Nanobody edits at the interface with a phage XacN1 receiver domain protein

The target is the cyclic-phosphate processing Receiver domain-containing protein from Xanthomonas phage XacN1.

Target sequence: MSRRLYVDDLRPCPEGWDVARNFHQAIVMLDSGEYDEVSLDHDIASFYGNKEMTGWDVLQYIIMRKLEGATVPAVVRVHSANPVGIVKMQQDIDKYF

Starting nanobody, numbered sequentially along the chain: QVQLQESGGGLVQPGGSLRLSCAASGSISGLFGMGWYRQAPGKQREQVATIDADGETYYADSVKGRFTISRDNAKNTVYLQMNSLKPEDTAVYYCNALFKDSSGRIGRSWGQGTQVTVSS

Backbone model:
Amino acid sequence: MSRRLYVDDLRPCPEGWDVARNFHQAIVMLDSGEYDEVSLDHDIASFYGNKEMTGWDVLQYIIMRKLEGATVPAVVRVHSANPVGIVKMQQDIDKYF
Amino acid sequence: QVQLQESGGGLVQPGGSLRLSCAASGSISGLFGMGWYRQAPGKQREQVATIDADGETYYADSVKGRFTISRDNAKNTVYLQMNSLKPEDTAVYYCNALFKDSSGRIGRSWGQGTQVTVSS
Repeated sequence: MSRRLYVDDLRPCPEGWDVARNFHQAIVMLDSGEYDEVSLDHDIASFYGNKEMTGWDVLQYIIMRKLEGATVPAVVRVHSANPVGIVKMQQDIDKYF
Repeated sequence: QVQLQESGGGLVQPGGSLRLSCAASGSISGLFGMGWYRQAPGKQREQVATIDADGETYYADSVKGRFTISRDNAKNTVYLQMNSLKPEDTAVYYCNALFKDSSGRIGRSWGQGTQVTVSS
């Protein structure tokens, strides 16, 4: 069964997708190994103490898991309006996926 | 680098309780999450419970309602209170820490593990 994960703090999730609304929820859901595709917003309003965590950080988590040999989504996309964040994330997506 | 020291494992009868502790030390300024995983013989390591720096928690369905994760930020220590233990909870329990290093990359440290055995 193919499952898709949408990581976004505010936007309505597309029909048929699961949603994660912050960084912690996203990495917990990704650790299940059940998602074939993930779509990341850059700005996800996740703050842990004085540190902001973004979609770029979710991507770094996926990359770390992939390098550890864990099951990760084969398809990683970006759906952000942040032009600098898109470029930064897409470069790592192209490199590792 | 983050070092992790687990304690509190042991042998207990079904229905019993144990409390695991994990203290983090070293370069802890980038620490944003801690948790517990477990691995039974012949199985893959699985997520049990996690807690972030803001106190938000997650529990695997198999332990929800029986296990409670908590954190003492002053001691950089997490606890796993395990109640109503069942034989299927028998595993090595590993503490896990997530941190953001100086380059902005995400790293992870594991403890050495503590054995929990639930047997009559």

All structures and binding effects described here are computed predictions, not measurements.

The D54Q mutant, in the binder's CDR2, leaves predicted affinity about the same. D54 rests against target Y48 and hydrogen bonds to the backbone of target G49. Glutamine keeps the Y48 contact and bonds to the target's F47 backbone instead, a plausibly even exchange. The starting design remains the current lead.

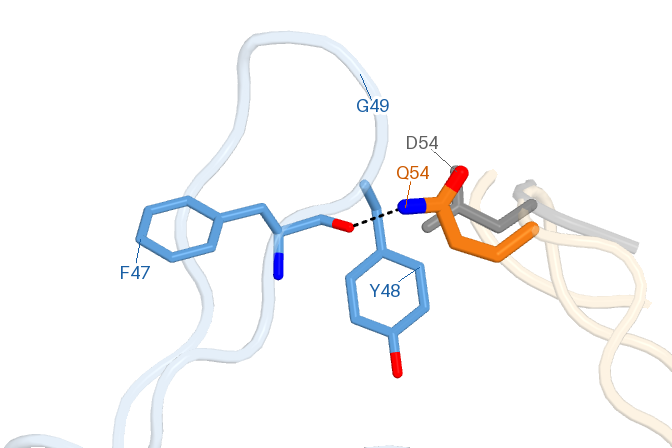
D54Q near target F47, Y48 and G49, with the old side chain in gray, the new one in orange and target residues in blue. Dashes in these pictures mark polar contacts in a single prediction; the text goes by what most predictions agree on, which may be fewer bonds.

D52R, also in CDR2, is strongly disfavored by the calculation. The aspartate hydrogen bonds to target H24 and lies against both that ring and target Y48. Arginine is much longer and opposite in charge, so it may fit this spot poorly, but the mutant yields no reliable bound model from which to read new contacts. D52 stays.

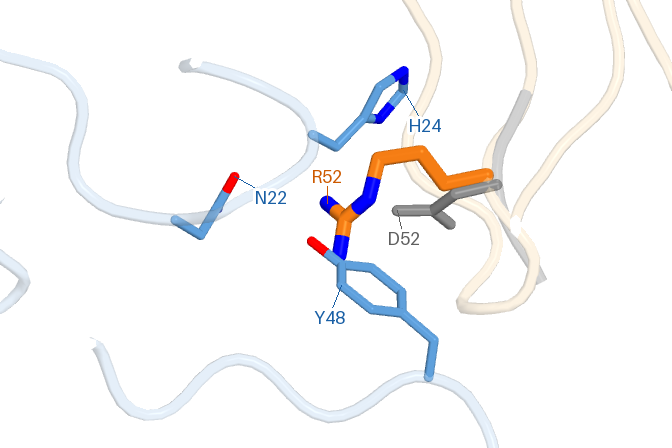
D52R laid onto the earlier design's pose, with target N22, H24 and Y48.

G30N, in CDR1, makes no appreciable difference to predicted binding. Glycine only grazes target K51, whereas asparagine hydrogen bonds to it. Contacts fall away elsewhere, between binder E56, R105 and I106 and target H24, Q60 and F23, respectively, which may offset the gain. The current lead is unchanged.

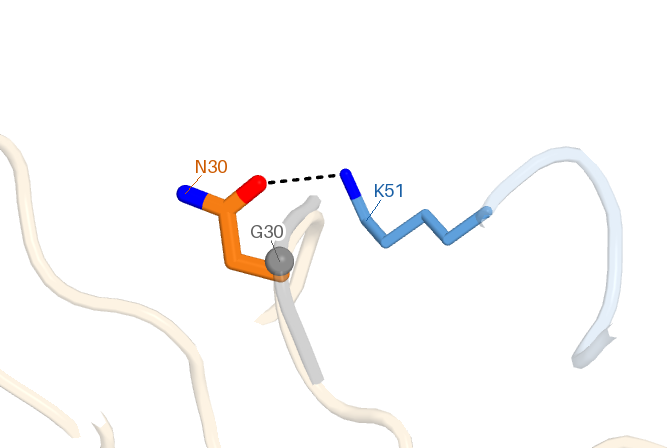
G30N beside target K51.

The calculation is indifferent to G104A in CDR3. Glycine and alanine both just brush target W56 and D57, so the added methyl group finds little to do. The edit is not kept.

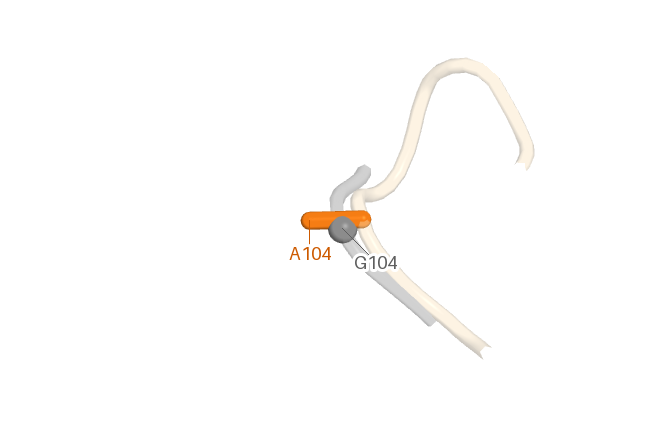
G104A, with no target residue close enough to be drawn.

With I106L, in CDR3, predicted affinity increases. Isoleucine contacts F23, D57, Q60 and Y61 of the target, while leucine settles against Q60, Y61 and M64. Moving the branch one carbon farther from the backbone seems to suit this helical face and its nonpolar methionine. Binder Y58 also gains contact with target H24 and Q25, and binder R108 with target Y61, although binder E56 and R105 lose some packing. This mutant becomes the current lead.

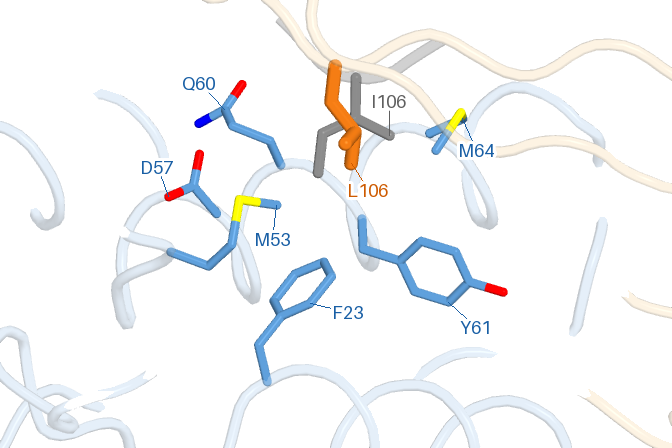
I106L among target F23, M53, D57, Q60, Y61 and M64.

Combining D52L and E56S in CDR2 is predicted to weaken binding. L52 still lies against target H24 and Y48 but cannot hydrogen bond to the histidine. Binder position 56 is marginal either way, skimming target H24 as glutamate and target Y48 as serine. Binder Y58 also loses target Q25 and V28, and binder R108 loses its salt bridge to target E68. This mutant cannot separate the effects of the two edits, and neither is kept.

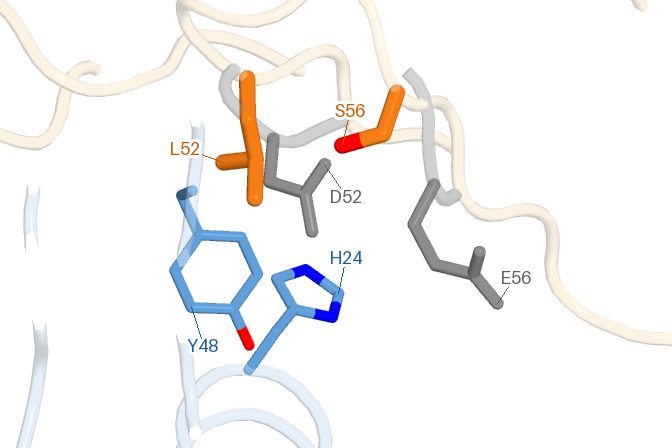
D52L and E56S with target H24 and Y48.

The mutant carrying I28T in CDR1 together with D52L is inferior by the score. Binder position 28 makes no consistent target contact with either side chain, while L52 again gives up the hydrogen bond to target H24. Binder D54, Y58 and L98 also lose their respective contacts with target G49, Q25 and Y61. The contact changes point toward position 52, though a contribution from I28T is possible. Both edits are dropped.

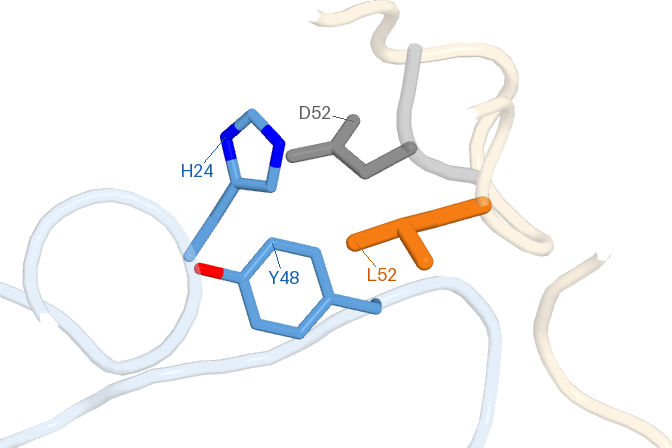
D52L with target H24 and Y48.

L31I, in CDR1, is predicted to destabilize the complex. Neither leucine nor isoleucine touches the target consistently, so the contacts do not explain the result. An effect on loop shape is conceivable, and L31 is retained.

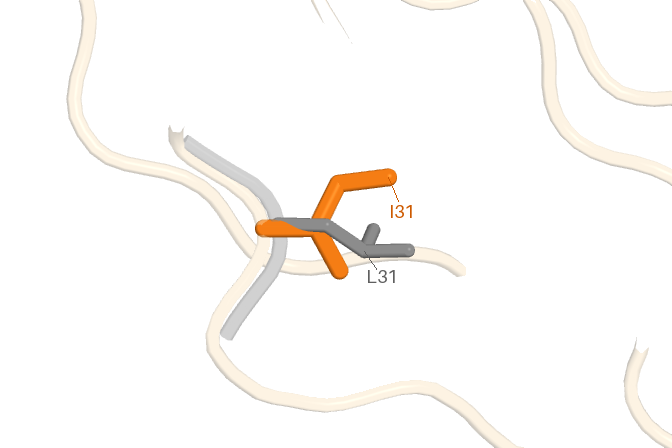
L31I, with no target residue near enough to be shown.

Predicted affinity decreases with D52L alone. Leucine keeps the contact with target Y48 but loses both the hydrogen bond and the packing at target H24. Binder Y58 and L98 again part from target Q25 and Y61. This edit is therefore enough to incur a penalty, suggesting that a nonpolar side chain of similar size cannot replace the carboxylate as a partner for the histidine. The current lead keeps D52.

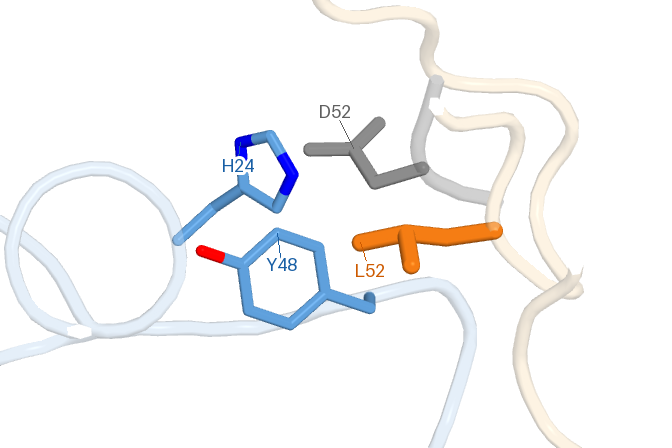
D52L next to target H24 and Y48.

K100I, in CDR3, is disfavored by the calculation. Lysine lays its aliphatic stem against target M53 and forms a salt bridge with target D57. Isoleucine touches target M53 and K51 but has no charge to offer D57, and binder D54 loses its hold on target Y48 and G49. The added nonpolar contact apparently does not repay these losses, so K100 stays.

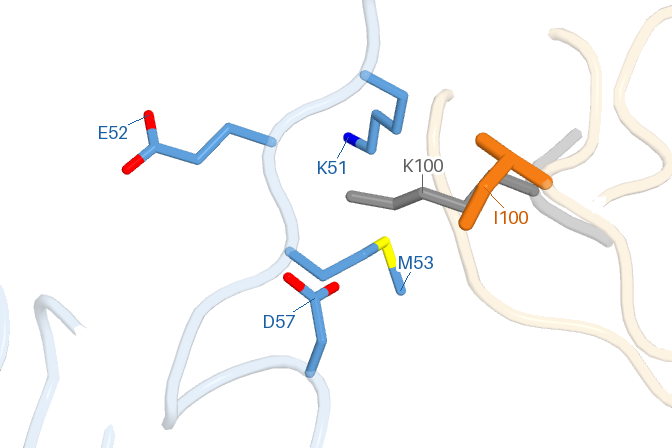
K100I with target K51, E52, M53 and D57.

Together, T50N in CDR2 and L106P in CDR3 are predicted to weaken binding greatly. T50 hydrogen bonds to target H24, whereas asparagine only grazes target H24 and V28. Binder D52 also loses its bond to H24, and binder Y58 moves off target H24 and Q25. Proline keeps target Q60 and Y61 but no longer reaches M64, and it may constrain the loop. A new salt bridge from binder R108 to target D31 does not rescue the mutant. With two regions disturbed at once, the cost cannot be assigned to either edit, and both are discarded.

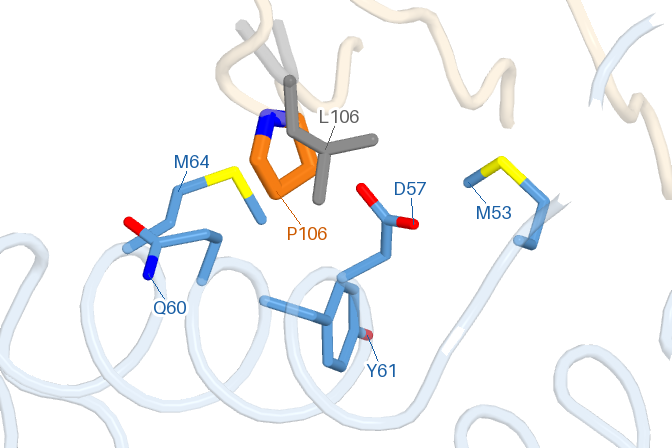
L106P with target M53, D57, Q60, Y61 and M64.

The CDR3 pair G104Q and L106V is inferior by the score. Q104 remains at the fringe of target W56 and D57, adding little over glycine. The shorter valine contacts target D57 in place of Q60, Y61 and M64, and binder Y58 loses target H24 and Q25. This fits a need for leucine's reach at position 106, although the valine edit is not isolated. The current lead stands.

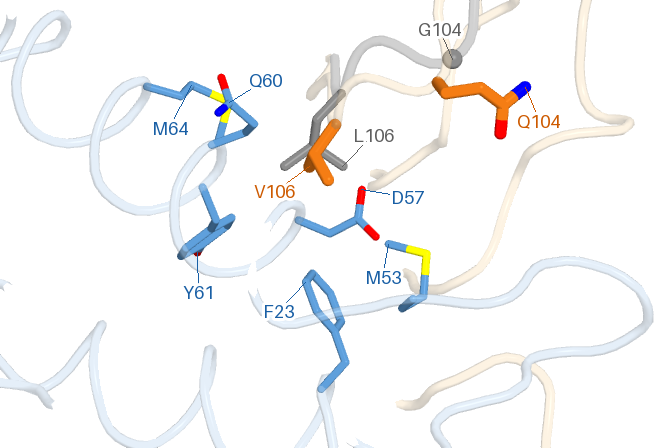
L106V and G104Q with target F23, M53, D57, Q60, Y61 and M64.

D52H is predicted to destabilize the complex. The new histidine rests against target H24 but lacks the aspartate's hydrogen bond and its contact with target Y48. Binder E56 gains contact with H24, while binder D54 loses its bond to the target's G49 backbone. Taken with arginine and leucine, this suggests that position 52 needs a compact, well-placed hydrogen bond acceptor. The aspartate is kept.

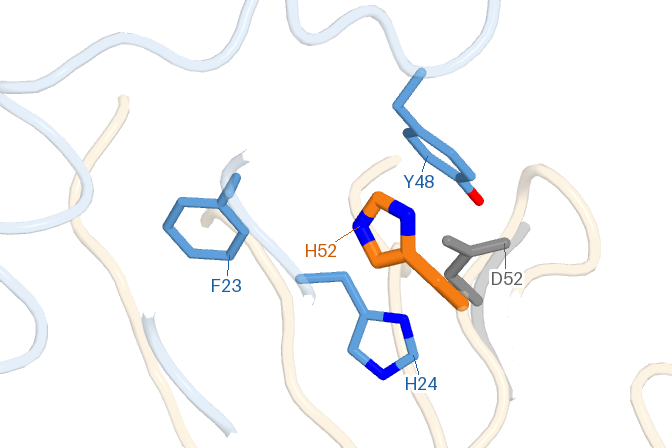
D52H with target F23, H24 and Y48.

Y58T, in CDR2, lowers predicted affinity. The tyrosine ring spans H24, Q25 and V28 on a target helix, whereas threonine reaches only V28. The smaller side chain probably leaves too much of that surface uncovered, and Y58 is retained.

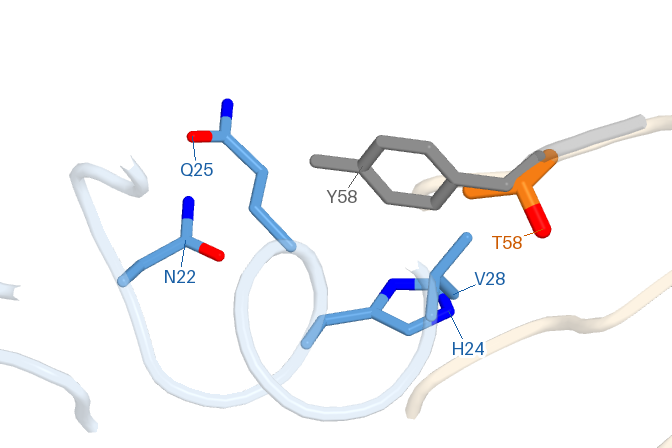
Y58T with target N22, H24, Q25 and V28.

The mutant combining G30N in CDR1 with A53I in CDR2 is favored by the calculation. N30 hydrogen bonds to target K51, which glycine hardly reaches, and I53 turns alanine's glancing contact with target Y48 into packing against the aromatic side chain. Binder Q47 gains contact with target D31, while binder D54 lets go of target Y48 and G49. G30N alone was neutral in the starting design, which hints at a role for A53I, but the background differs and A53I is not tested alone. Both edits join I106L in the current lead.

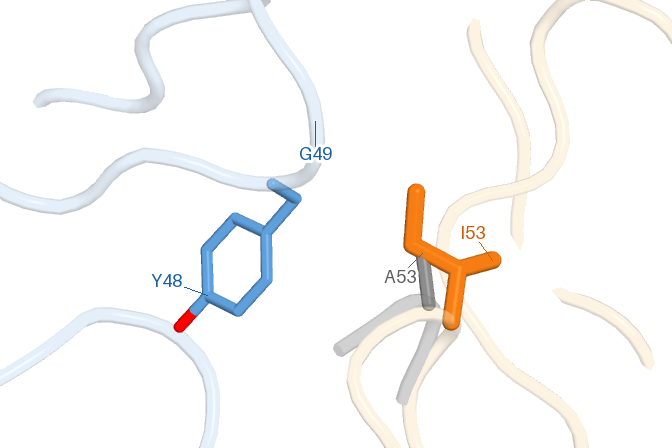
A53I with target Y48 and G49.

S29A, in CDR1, has essentially no effect on predicted affinity. Serine and alanine each make only faint contact with target K51, so the hydroxyl appears dispensable. The current lead is unchanged.

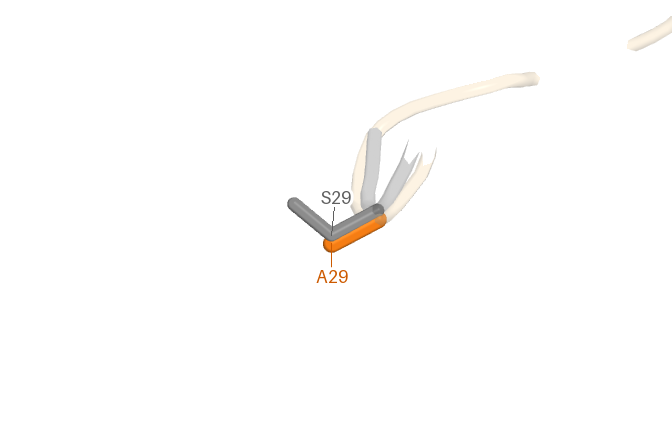
S29A, with no target residue close enough to appear.

I51Y, in CDR2, is about level with the current lead by the score. Despite its size, tyrosine merely brushes target H24, as isoleucine does. The backbone of binder S29 gains a hydrogen bond to target K51, and binder D54 regains target Y48 and G49, yet these contacts bring no clear benefit. The edit is not carried forward.

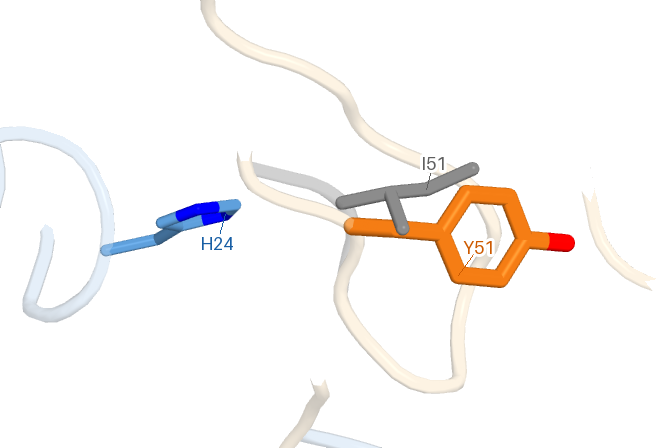
I51Y near target H24.

With D52L and I53D together, predicted affinity decreases sharply. L52 stays against target H24 and Y48 without the hydrogen bond, and D53 trades packing on target Y48 for a salt bridge to target K51. Hydrogen bonds from binder N30 to K51 and from binder T50 to H24 also disappear. The drop exceeds that for D52L alone in an earlier lead, so I53D may add to the cost, perhaps by leaving Y48 less covered and competing with N30. Neither edit is kept.

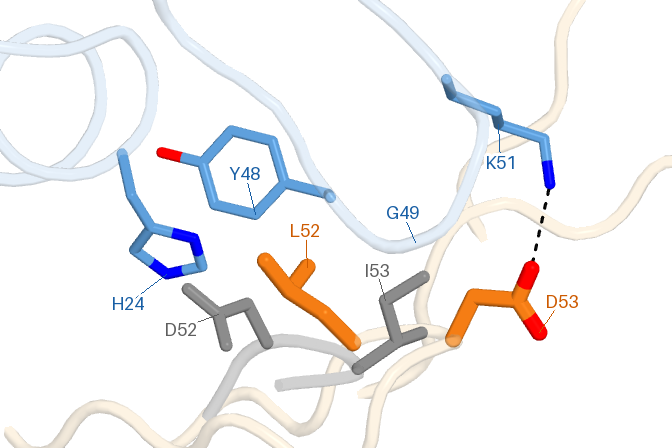
D52L and I53D with target H24, Y48, G49 and K51.

K100Y is predicted to weaken binding. Tyrosine lies against target K51 and M53 and hydrogen bonds to target D57, but this neutral bond replaces a salt bridge. Binder N30, Q47 and R105 lose their respective contacts with target K51, D31 and W56, although binder R108 gains a salt bridge to D31. As with isoleucine, the result suggests that the positive charge facing D57 matters. K100 is retained.

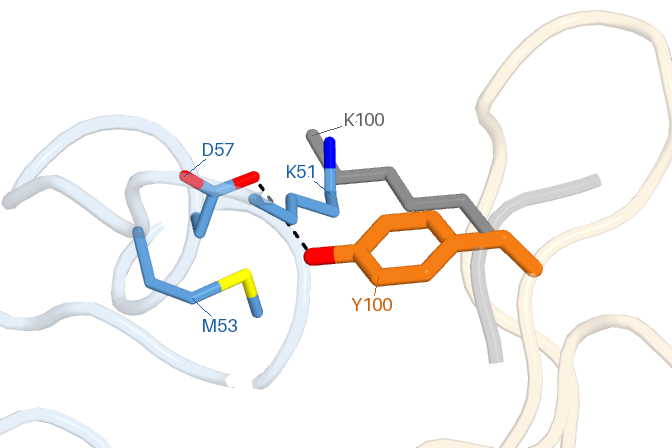
K100Y with target K51, M53 and D57.

The best design overall carries G30N, A53I and I106L. It is far superior to the starting design by the score, and its interface is modelled with moderate confidence.

Final nanobody sequence: QVQLQESGGGLVQPGGSLRLSCAASGSISNLFGMGWYRQAPGKQREQVATIDIDGETYYADSVKGRFTISRDNAKNTVYLQMNSLKPEDTAVYYCNALFKDSSGRLGRSWGQGTQVTVSS

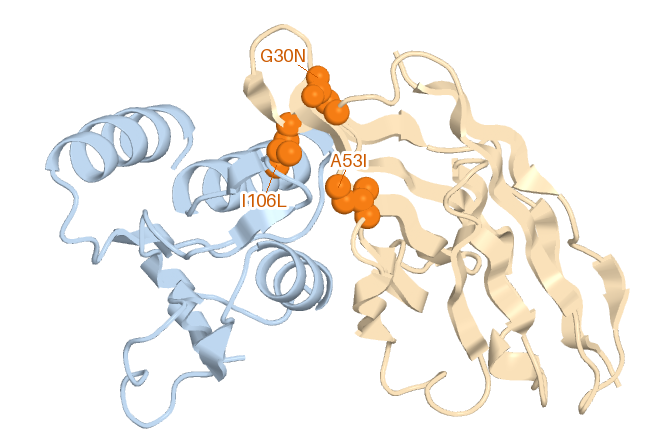
The whole final complex, with the target in pale blue, the binder in pale orange and the side chains that differ from the start as orange spheres.

Around target H24, the predictions favor compact hydrogen bonding side chains, as supplied by binder D52 and T50, with a broad aromatic residue at binder position 58 covering target H24, Q25 and V28. In CDR3 they favor lysine at 100, paired with target D57, and leucine at 106, which in the final model lies against target F23, Q60 and Y61. Nonpolar I53 against target Y48 and polar N30 bonded to target K51 are favored as a pair. The modelled interface also uses binder F32 and L98 for nonpolar packing, Y37 for a hydrogen bond to target D31, and R105 and R108 for salt bridges to target D92 and E68, although none of these is tested by an edit.

The predictions argue against arginine, leucine or histidine at binder position 52, an uncharged residue at 100, a small one at 58, and isoleucine at 31. Proline or valine at 106, asparagine at 50 and aspartate at 53 are suspect, but appear only alongside other edits. Binder positions 29, 51, 54 and 104 tolerate the single edits tried without predicted gain.